Student: The target is an HTH arsR-type domain-containing protein, with this sequence: MENDYKALTNSAELLKVLAHPVRLCIVRGLLDNGGCNVTFMQNCLDMPQSTISQHLQKLRSVGIIEGERNGLEINYRVVNNKVEKIIKALEI

The starting antibody Fv is: VH: QVQLQQWGAGLLKPSETLSLTCAVYGGSIDNYRWSWIRQPPGKGLEWIGEIAPGIYENYNPSLKSRVTMSVDTSKNQFSLKVSSVTAADTAVYFCARKDLRRNGMDVWGKGTTVTVSS VL: QSVLTQPPSASGTPGQRVSISCSGSSSNIGYLFVWWYQQLPGTAPKLLIFNTNRRPSGVPDRFSGSKSGTSASLAISGLRSEDEADYYCAARDFSLRANVFGTGTKVTVL

Predicted structure:
């Protein structure tokens, strides 16, 4: 076993952020639909905008998703190829 | 500089199986989604399906029962099969690449004309 | 019935602005991104607009995309003879779990 675990910090933070049922559901939905807006997430998850926004901020903070302004709305998409592979490996 | 070259049999009889192959040059087949699209003569584009190697497959519901897509990573190729063809399957067939950030088909093959005789 | 409906044709003279509509529904354009493809005569389609309003490198800024409600629009400003082509919108439809192309619009430069 090598003593280089500090090199794993970014990967560990990615997994920590994914370790939430709501965030897994958001990421899976974004991958399946090629992106979407917050209203779609609110309707699908039956959650307030403030709750959705908190989860989106966490996902954005580790580079899983990006938002793009499109008129009066913000659309989000997954931008991390490793995340698509992780979702597949979880079989969800 | 990624380029797609496609080939396959261009003339089929009804009930035969259509088989097309698309080779990827100047890039890897991994980490992308690979699509097939067709265009009947004088008509619009119809999406057939897409595949991400080892991750997922998604097919047009109207064609799903007759369509199989596959990837050969050792040859850097992906393929389409359409079983039990009829005259309605006569079209130009295109392969295309789709990346995660754009989620659009940003590289296209030149097309293969397929004719199903009567 | 087509999932994404476009006018069959549009025309203009050089230098004019032409707009192409793409009518969808809440199952697609209302919540999801839109793509536009240009198909010059006798060629494969080319990605023109991605993620509703973004242009790939090499696409002139006279092409722009937008959406409102369940409809999208492609605008071509400063129309040129080389813009004479078929244009297709595309979107994911989450009810069908499928990607869909619009019916197509032939742009003619007069």
């Amino acid at each position: 076993m090598e003593n280089d675990y500090k090199a794993l910090t970014n990967s560990a933070e990615l997994l920590k952020v994914l370790a939430h049922p709501v965030r897994l559901c958001i990421v899976r939905g974004l991958l399946d639909n090629g992106g979407c807006n917050v209203t779609f997430m609110q309707n699908c998850l039956d959650m307030p905008q403030s709750t959705i926004s908190q989860h989106l901020q966490k996902l954005r903070s580790v580079g899983i998703i990006e938002g793009e302004r499109n008129g009066l709305e913000i659309n989000y998409r997954v931008v991390n190829n490793k995340v698509e592979k992780i979702i597949k490996a979880l079989e969800i | 500089q990624v380029q797609l070259q496609q080939w396959g049999a261009g003339l089929l009889k009804p009930s035969e199986t259509l088989s097309l192959t698309c080779a990827v040059y100047g890039g890897s087949i991994d980490n992308y989604r690979w699509s097939w699209i067709r265009q009947p003569p004088g008509k619009g584009l119809e999406w057939i399906g897409e595949i991400a190697p080892g991750i997922y497959e998604n097919y047009n519901p109207s064609l799903k029962s007759r369509v199989t897509m596959s990837v050969d990573t050792s040859k850097n190729q992906f393929s389409l099969k359409v079983s039990s063809v009829t005259a309605a399957d006569t079209a130009v067939y295109f392969c295309a690449r789709k990346d995660l950030r754009r989620n659009g088909m940003d590289v296209w093959g030149k097309g293969t004309t397929v004719t199903v005789s009567s | 019935q087509s999932v994404l409906t476009q006018p069959p044709s549009a025309s203009g003279t050089p230098g004019q602005r032409v707009s192409i509509s793409c009518s969808g529904s809440s199952s697609n354009i209302g919540y999801l991104f839109v793509w536009w493809y240009q198909q010059l005569p006798g060629t494969a389609p080319k990605l023109l607009i991605f993620n509703t309003n973004r242009r790939p490198s090499g696409v002139p800024d006279r092409f722009s995309g937008s959406k409102s409600g369940t409809s999208a629009s492609l605008a071509i400003s400063g129309l040129r003879s080389e813009d004479e082509a078929d244009y297709y919108c595309a979107a994911r439809d989450f009810s069908l779990r499928a990607n869909v192309f619009g019916t197509g619009t032939k742009v003619t430069v007069l």

All structures and binding changes here are computed predictions, not measurements.

Numbering each chain sequentially, what does the replacement light N51L do?

Tutor: It is predicted to be beneficial and becomes the baseline. In CDR-L2, asparagine only grazes target E68, N70 and R77, whereas leucine rests against E68 and R77, probably suiting the hydrocarbon stretches of those charged side chains. Heavy N103 also gains a hydrogen bond to the target G34 backbone.

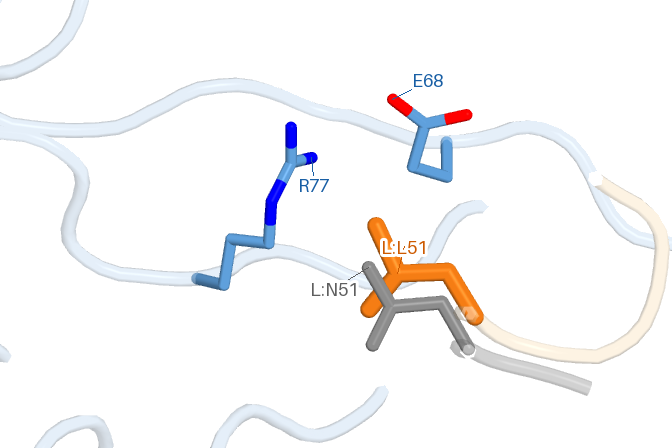
Light N51L beside target E68 and R77, with the old side chain gray, the new one orange and target residues blue. Each close-up shows one of several predicted models, with close polar atoms joined by dashes; the text counts only contacts that most of the models share.

Student: What about light N53K, in the same loop?

Tutor: Predicted affinity is lower, so the baseline stays. Lysine keeps the hydrogen bond to the target R69 backbone but loses the one to N70. Contacts shift elsewhere too: light Y31 trades its backbone bond with target N37 for contacts with G35 and C36, and heavy N103 loses its bond to target G34.

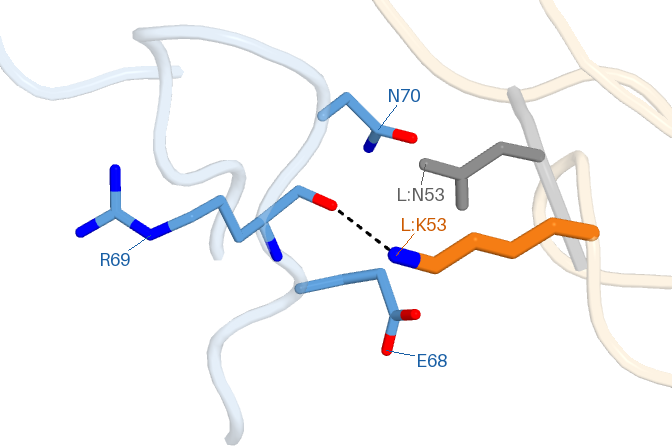
Light N53K with target E68, R69 and N70.

Student: Suppose heavy N103D, light F33E and light F94N come together.

Tutor: Predicted affinity decreases sharply, and the variant has no reliable bound structure. In the baseline, heavy N103 bonds to target G34, light F33 lies against target G35, E68 and N75 through R77, and light F94 meets target F40. Losing aromatic packing and bringing an acid near target E68 could both hurt, but their effects cannot be separated.

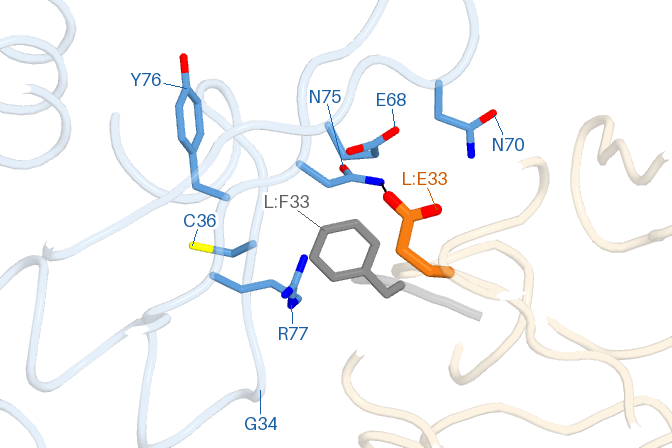
Light F33E among target residues including E68, N75, Y76 and R77.

Student: How does heavy R101Y with light T52L fare?

Tutor: The pair is predicted to be strongly deleterious. Heavy R101, in CDR-H3, forms a salt bridge with target E66, makes a backbone hydrogen bond to R77 and contacts V79, while light T52 touches target N70. The new contacts are uncertain, but tyrosine cannot supply the charge for that bridge.

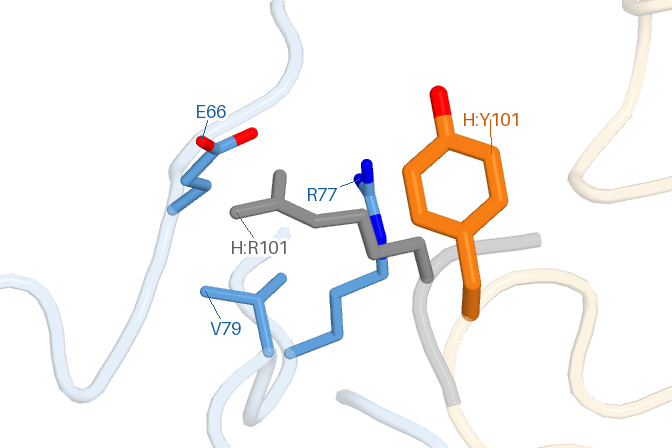
Heavy R101Y with target E66, R77 and V79.

Student: And light T52N alone?

Tutor: Predicted affinity is far lower on this baseline. Threonine sits against target N70, and the asparagine variant cannot be placed with confidence. That modest contact does not explain so large a drop.

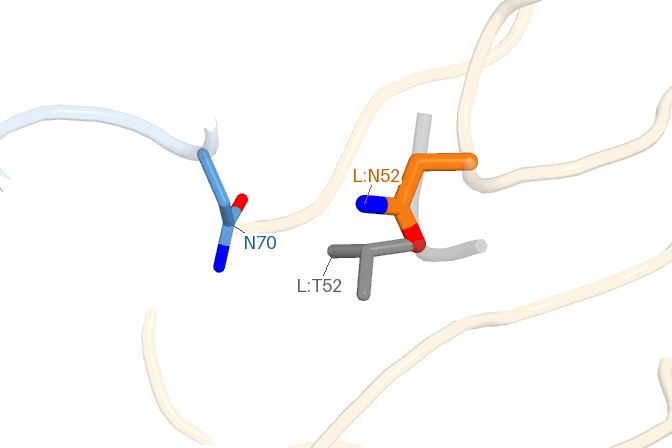
Light T52N next to target N70.

Student: What happens with heavy I55Y, in CDR-H2?

Tutor: Predicted affinity decreases greatly. Isoleucine nestles against E84, K85 and K88 on a target helix. Tyrosine may be the wrong shape for that surface, though no dependable structure confirms this.

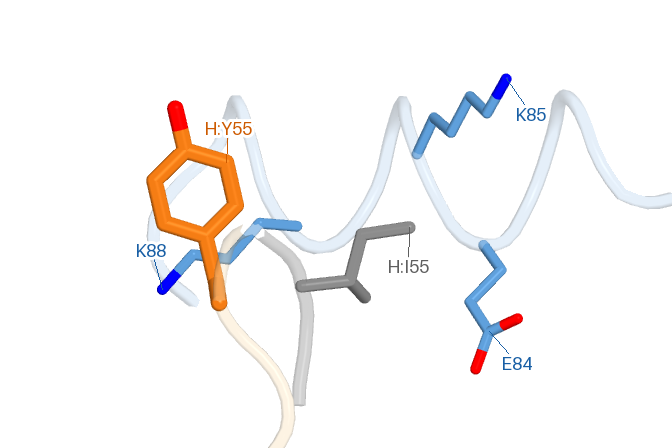
Heavy I55Y laid onto the baseline pose, with target E84, K85 and K88.

Student: And heavy N103Y, in CDR-H3?

Tutor: This step is predicted to be highly deleterious, leaving the binding mode unresolved. Asparagine's small amide hydrogen bonds to the backbone at target G34, and a bulky ring probably cannot reproduce that geometry.

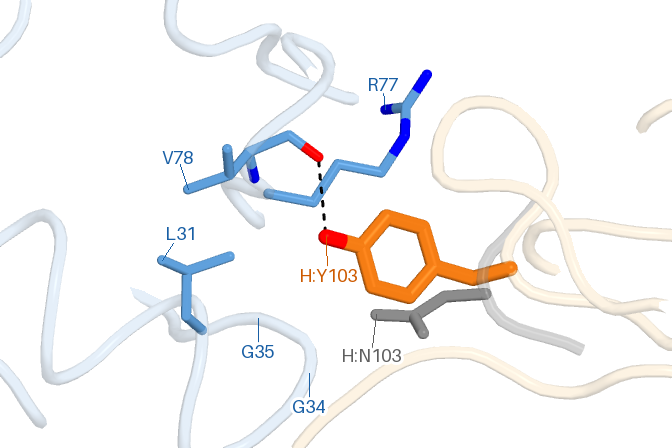
Heavy N103Y near target L31, G34, G35, R77 and V78.

Student: What if heavy N103T is paired with heavy G54D?

Tutor: Predicted affinity is much lower, with no trustworthy placement. Heavy G54 only brushes target K88, and aspartate might strain its loop despite the attractive charge nearby. Threonine might fall short of target G34. Either replacement could be responsible.

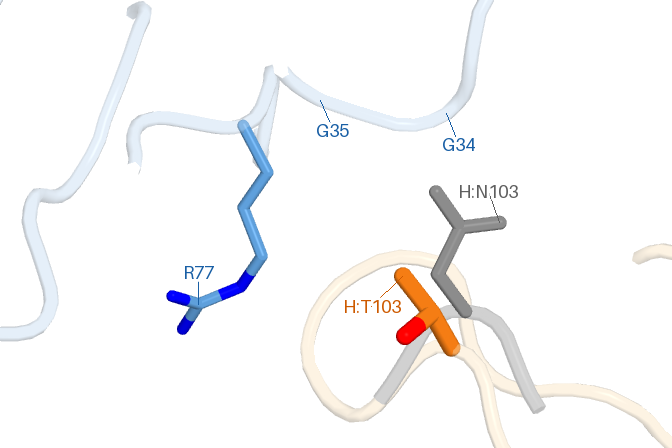
Heavy N103T near target G34, G35 and R77.

Student: How about heavy N31L, R33S and R101Y together?

Tutor: They are predicted to be severely deleterious. In CDR-H1, N31 touches target N81 and hydrogen bonds to K85, while heavy R33 and R101 pair with target E84 and E66, respectively. No clear complex emerges, plausibly because so much polar complementarity disappears at once.

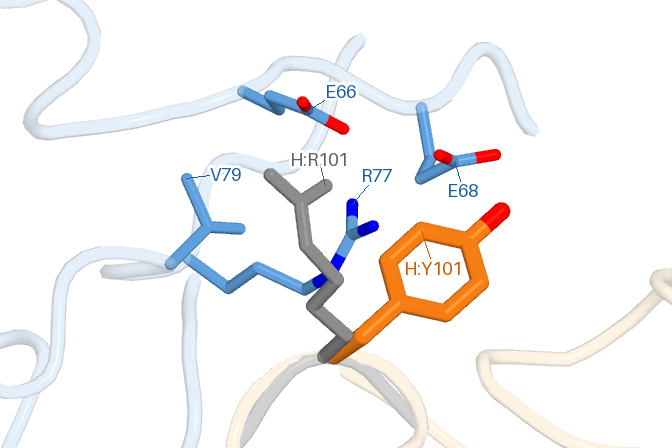
Heavy R101Y laid onto the baseline pose, with target E66, E68, R77 and V79.

Student: What comes of heavy L100V with light Y31K and R54K?

Tutor: Predicted affinity decreases steeply, and the new contacts cannot be read. In the baseline, heavy L100 touches target N81, and light R54 forms a salt bridge with target E68. Light Y31 covers target T39 and F40 and hydrogen bonds to N37 and N43. Losing the ring, or shortening the other side chains, could account for the drop.

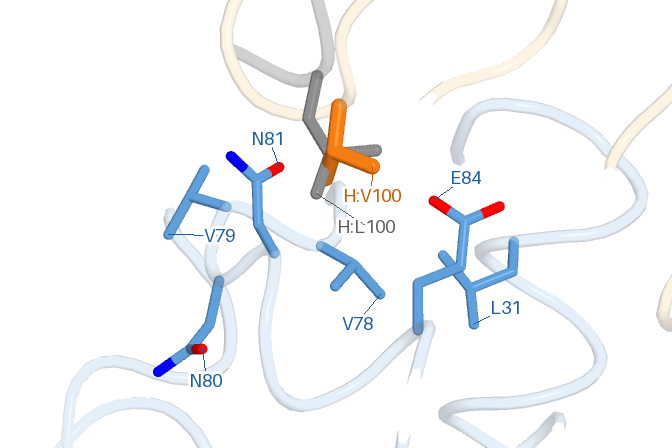
Heavy L100V with target residues including V78, V79, N80 and N81.

Student: And heavy R101S with light R54K?

Tutor: Predicted affinity is again far lower, without a settled pose. Serine cannot keep the salt bridge to target E66. Lysine remains positive, but may engage target E68 less well than arginine's longer, forked side chain. This step isolates neither effect.

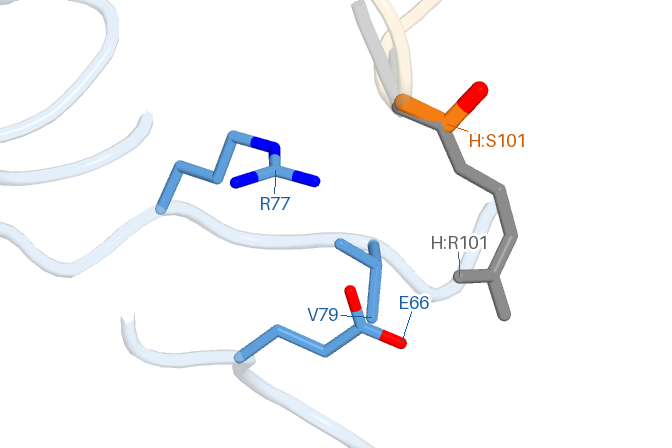
Heavy R101S with target E66, R77 and V79.

Student: What do heavy I55N and light F94I do?

Tutor: The combination is predicted to be very deleterious, and its geometry is uncertain. Asparagine is probably too polar to mimic isoleucine against target E84, K85 and K88, and CDR-L3 loses the aromatic ring that meets target F40.

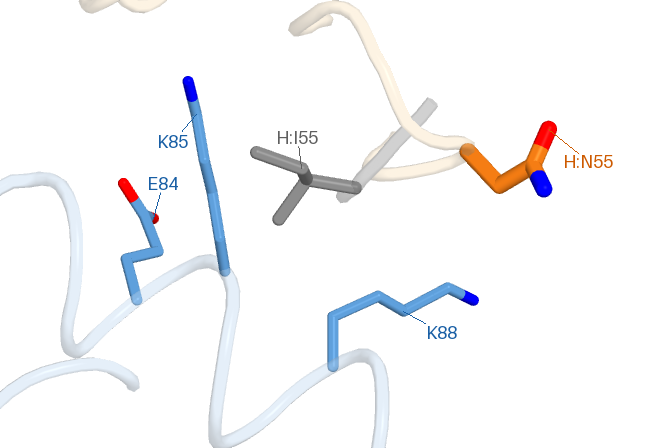
Heavy I55N laid onto the baseline pose, with target E84, K85 and K88.

Student: Consider heavy R33S and N103V with light R92K.

Tutor: Predicted affinity decreases by a wide margin, and only the old contacts can be trusted. Serine removes the charge facing target E84, and valine has no side-chain donor for target G34. Light R92 bonds to the target D32 backbone and leans on N33, which lysine may not match.

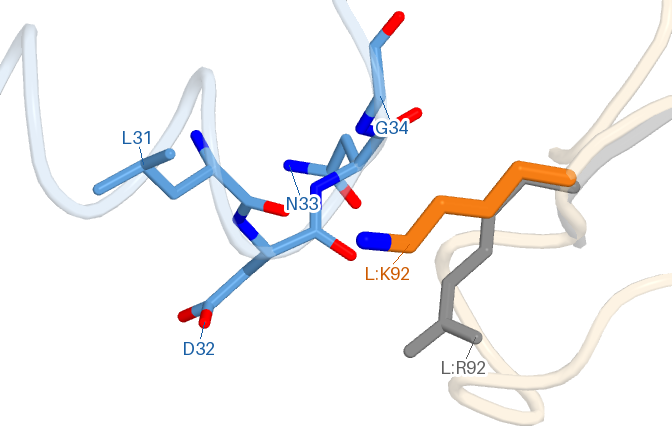
Light R92K laid onto the baseline pose, with target L31, D32, N33 and G34.

Student: What about heavy A52S with light G30R and R97K?

Tutor: Predicted affinity increases, and all three enter the baseline. In CDR-L1, glycine scarcely reaches target N37, whereas arginine makes a backbone hydrogen bond to it and a salt bridge to target E73. Heavy position 52 has no stable contact either way, light position 97 loses a faint one with target D32, and light Y31 loses its bond to target N43. The new arginine is a plausible contributor, but is not tested alone.

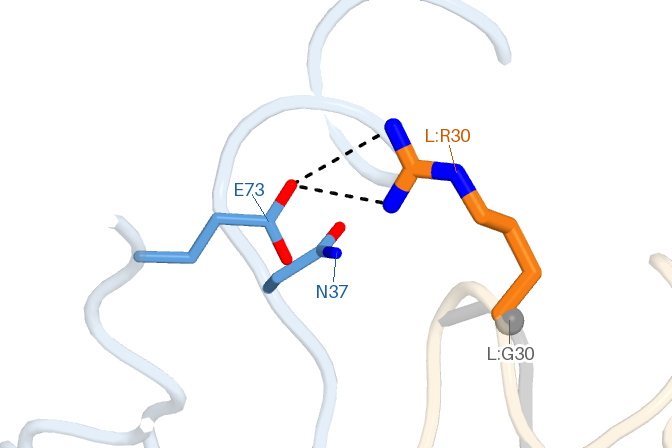
Light G30R with target N37 and E73.

Student: From there, what do heavy L100P and R101S with light R30A do?

Tutor: They are predicted to be strongly deleterious, so the baseline holds. Heavy L100 lies along target V78 through N81, while proline merely skims R77 and V78. Serine and alanine keep the backbone bonds to target R77 and N37 but lose the salt bridges to E66 and E73. Light K67 picks up target E73, apparently without making up the loss.

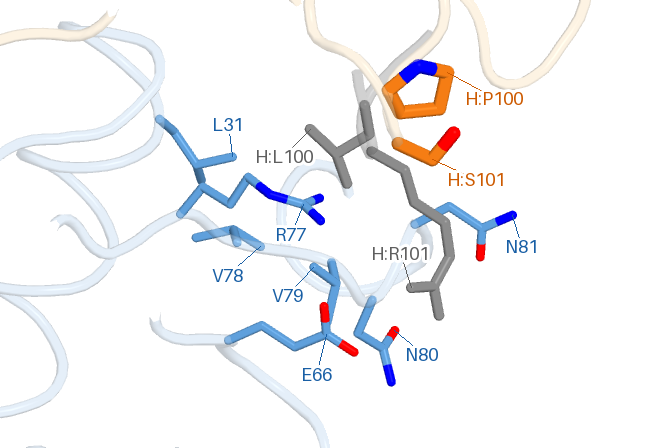
Heavy L100P and R101S with target residues including E66, R77, V79 and N81.

Student: How does light T52N behave on this baseline?

Tutor: It is predicted to be neutral and is not kept. Asparagine still touches target N70 and adds a hydrogen bond to it, but light N53 loses its bond to the target R69 backbone, perhaps cancelling the gain. The contrast with its earlier large penalty suggests that the surrounding sequence matters.

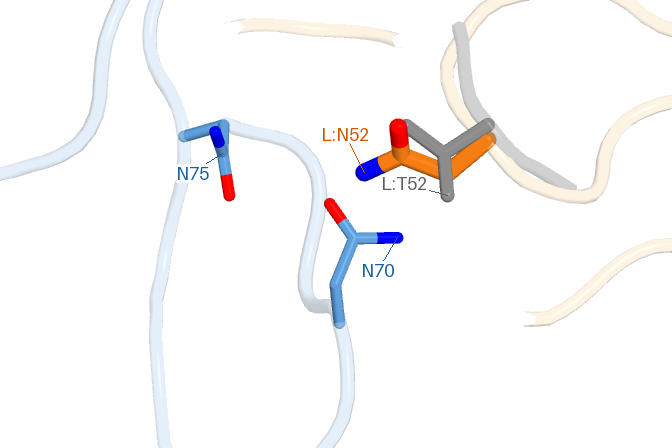
Light T52N with target N70 and N75.

Student: And the reversal, light K97R?

Tutor: Predicted affinity is essentially unchanged, and lysine stays. Neither side chain holds a lasting target contact here, which fits that indifference.

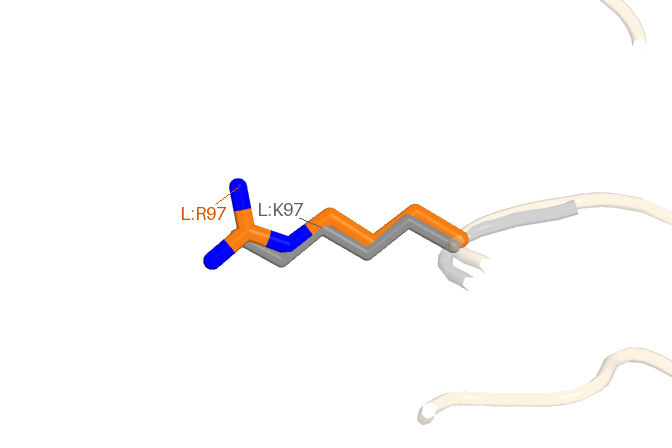
Light K97R, with no target residue close enough to draw.

Student: What if light T52N and N53K are combined?

Tutor: Predicted affinity is higher, and both join the baseline. Light N52 only brushes target N70 and N75, while light K53 retains the bond to the target R69 backbone. Light F33 gains packing with target R77, and light K67 with target N70, as light L51 leaves target E68. Neither replacement helps in its separate steps, so they may reposition the loop together, though their own contacts do not explain the gain.

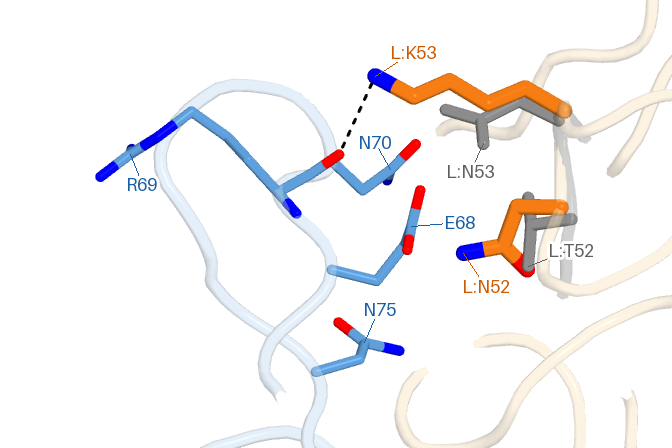
Light T52N and N53K with target E68, R69, N70 and N75.

Student: Which design is best overall?

Tutor: The one carrying heavy A52S and light G30R, N51L, T52N, N53K and R97K, whose predicted affinity is far higher than the starting design's: VH: QVQLQQWGAGLLKPSETLSLTCAVYGGSIDNYRWSWIRQPPGKGLEWIGEISPGIYENYNPSLKSRVTMSVDTSKNQFSLKVSSVTAADTAVYFCARKDLRRNGMDVWGKGTTVTVSS VL: QSVLTQPPSASGTPGQRVSISCSGSSSNIRYLFVWWYQQLPGTAPKLLIFLNKRRPSGVPDRFSGSKSGTSASLAISGLRSEDEADYYCAARDFSLKANVFGTGTKVTVL

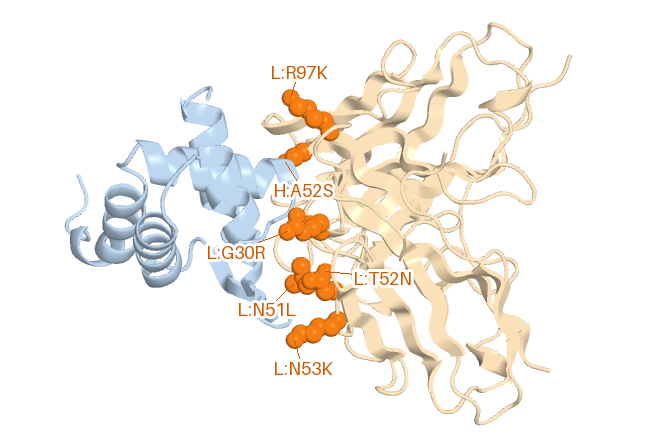
The whole final complex, with the target pale blue, the binder pale orange and side chains that differ from the start as orange spheres.

Student: So what does this target want from a binder?

Tutor: The predictions favor arginines facing its acids: heavy R33 at target E84, heavy R101 at target E66 and light R54 at target E68. Light R30 also seems suitable, although its bridge to target E73 is absent from the final model. They favor aromatic rings at light Y31 and F94 around target F40, and at light F33 against the target strand from N75 to R77. Aliphatic side chains suit heavy I55, heavy L100 and light L51, while heavy N31, heavy N103 and light R92 supply hydrogen bonds to target K85, G34 and D32.

They disfavor tyrosine at heavy 55 or 103, and combinations that strip away salt bridges or aromatic packing, though those grouped replacements leave individual roles uncertain. Light 97 accepts either lysine or arginine, and light 52 and 53 are best chosen as a pair, with asparagine and lysine favored together.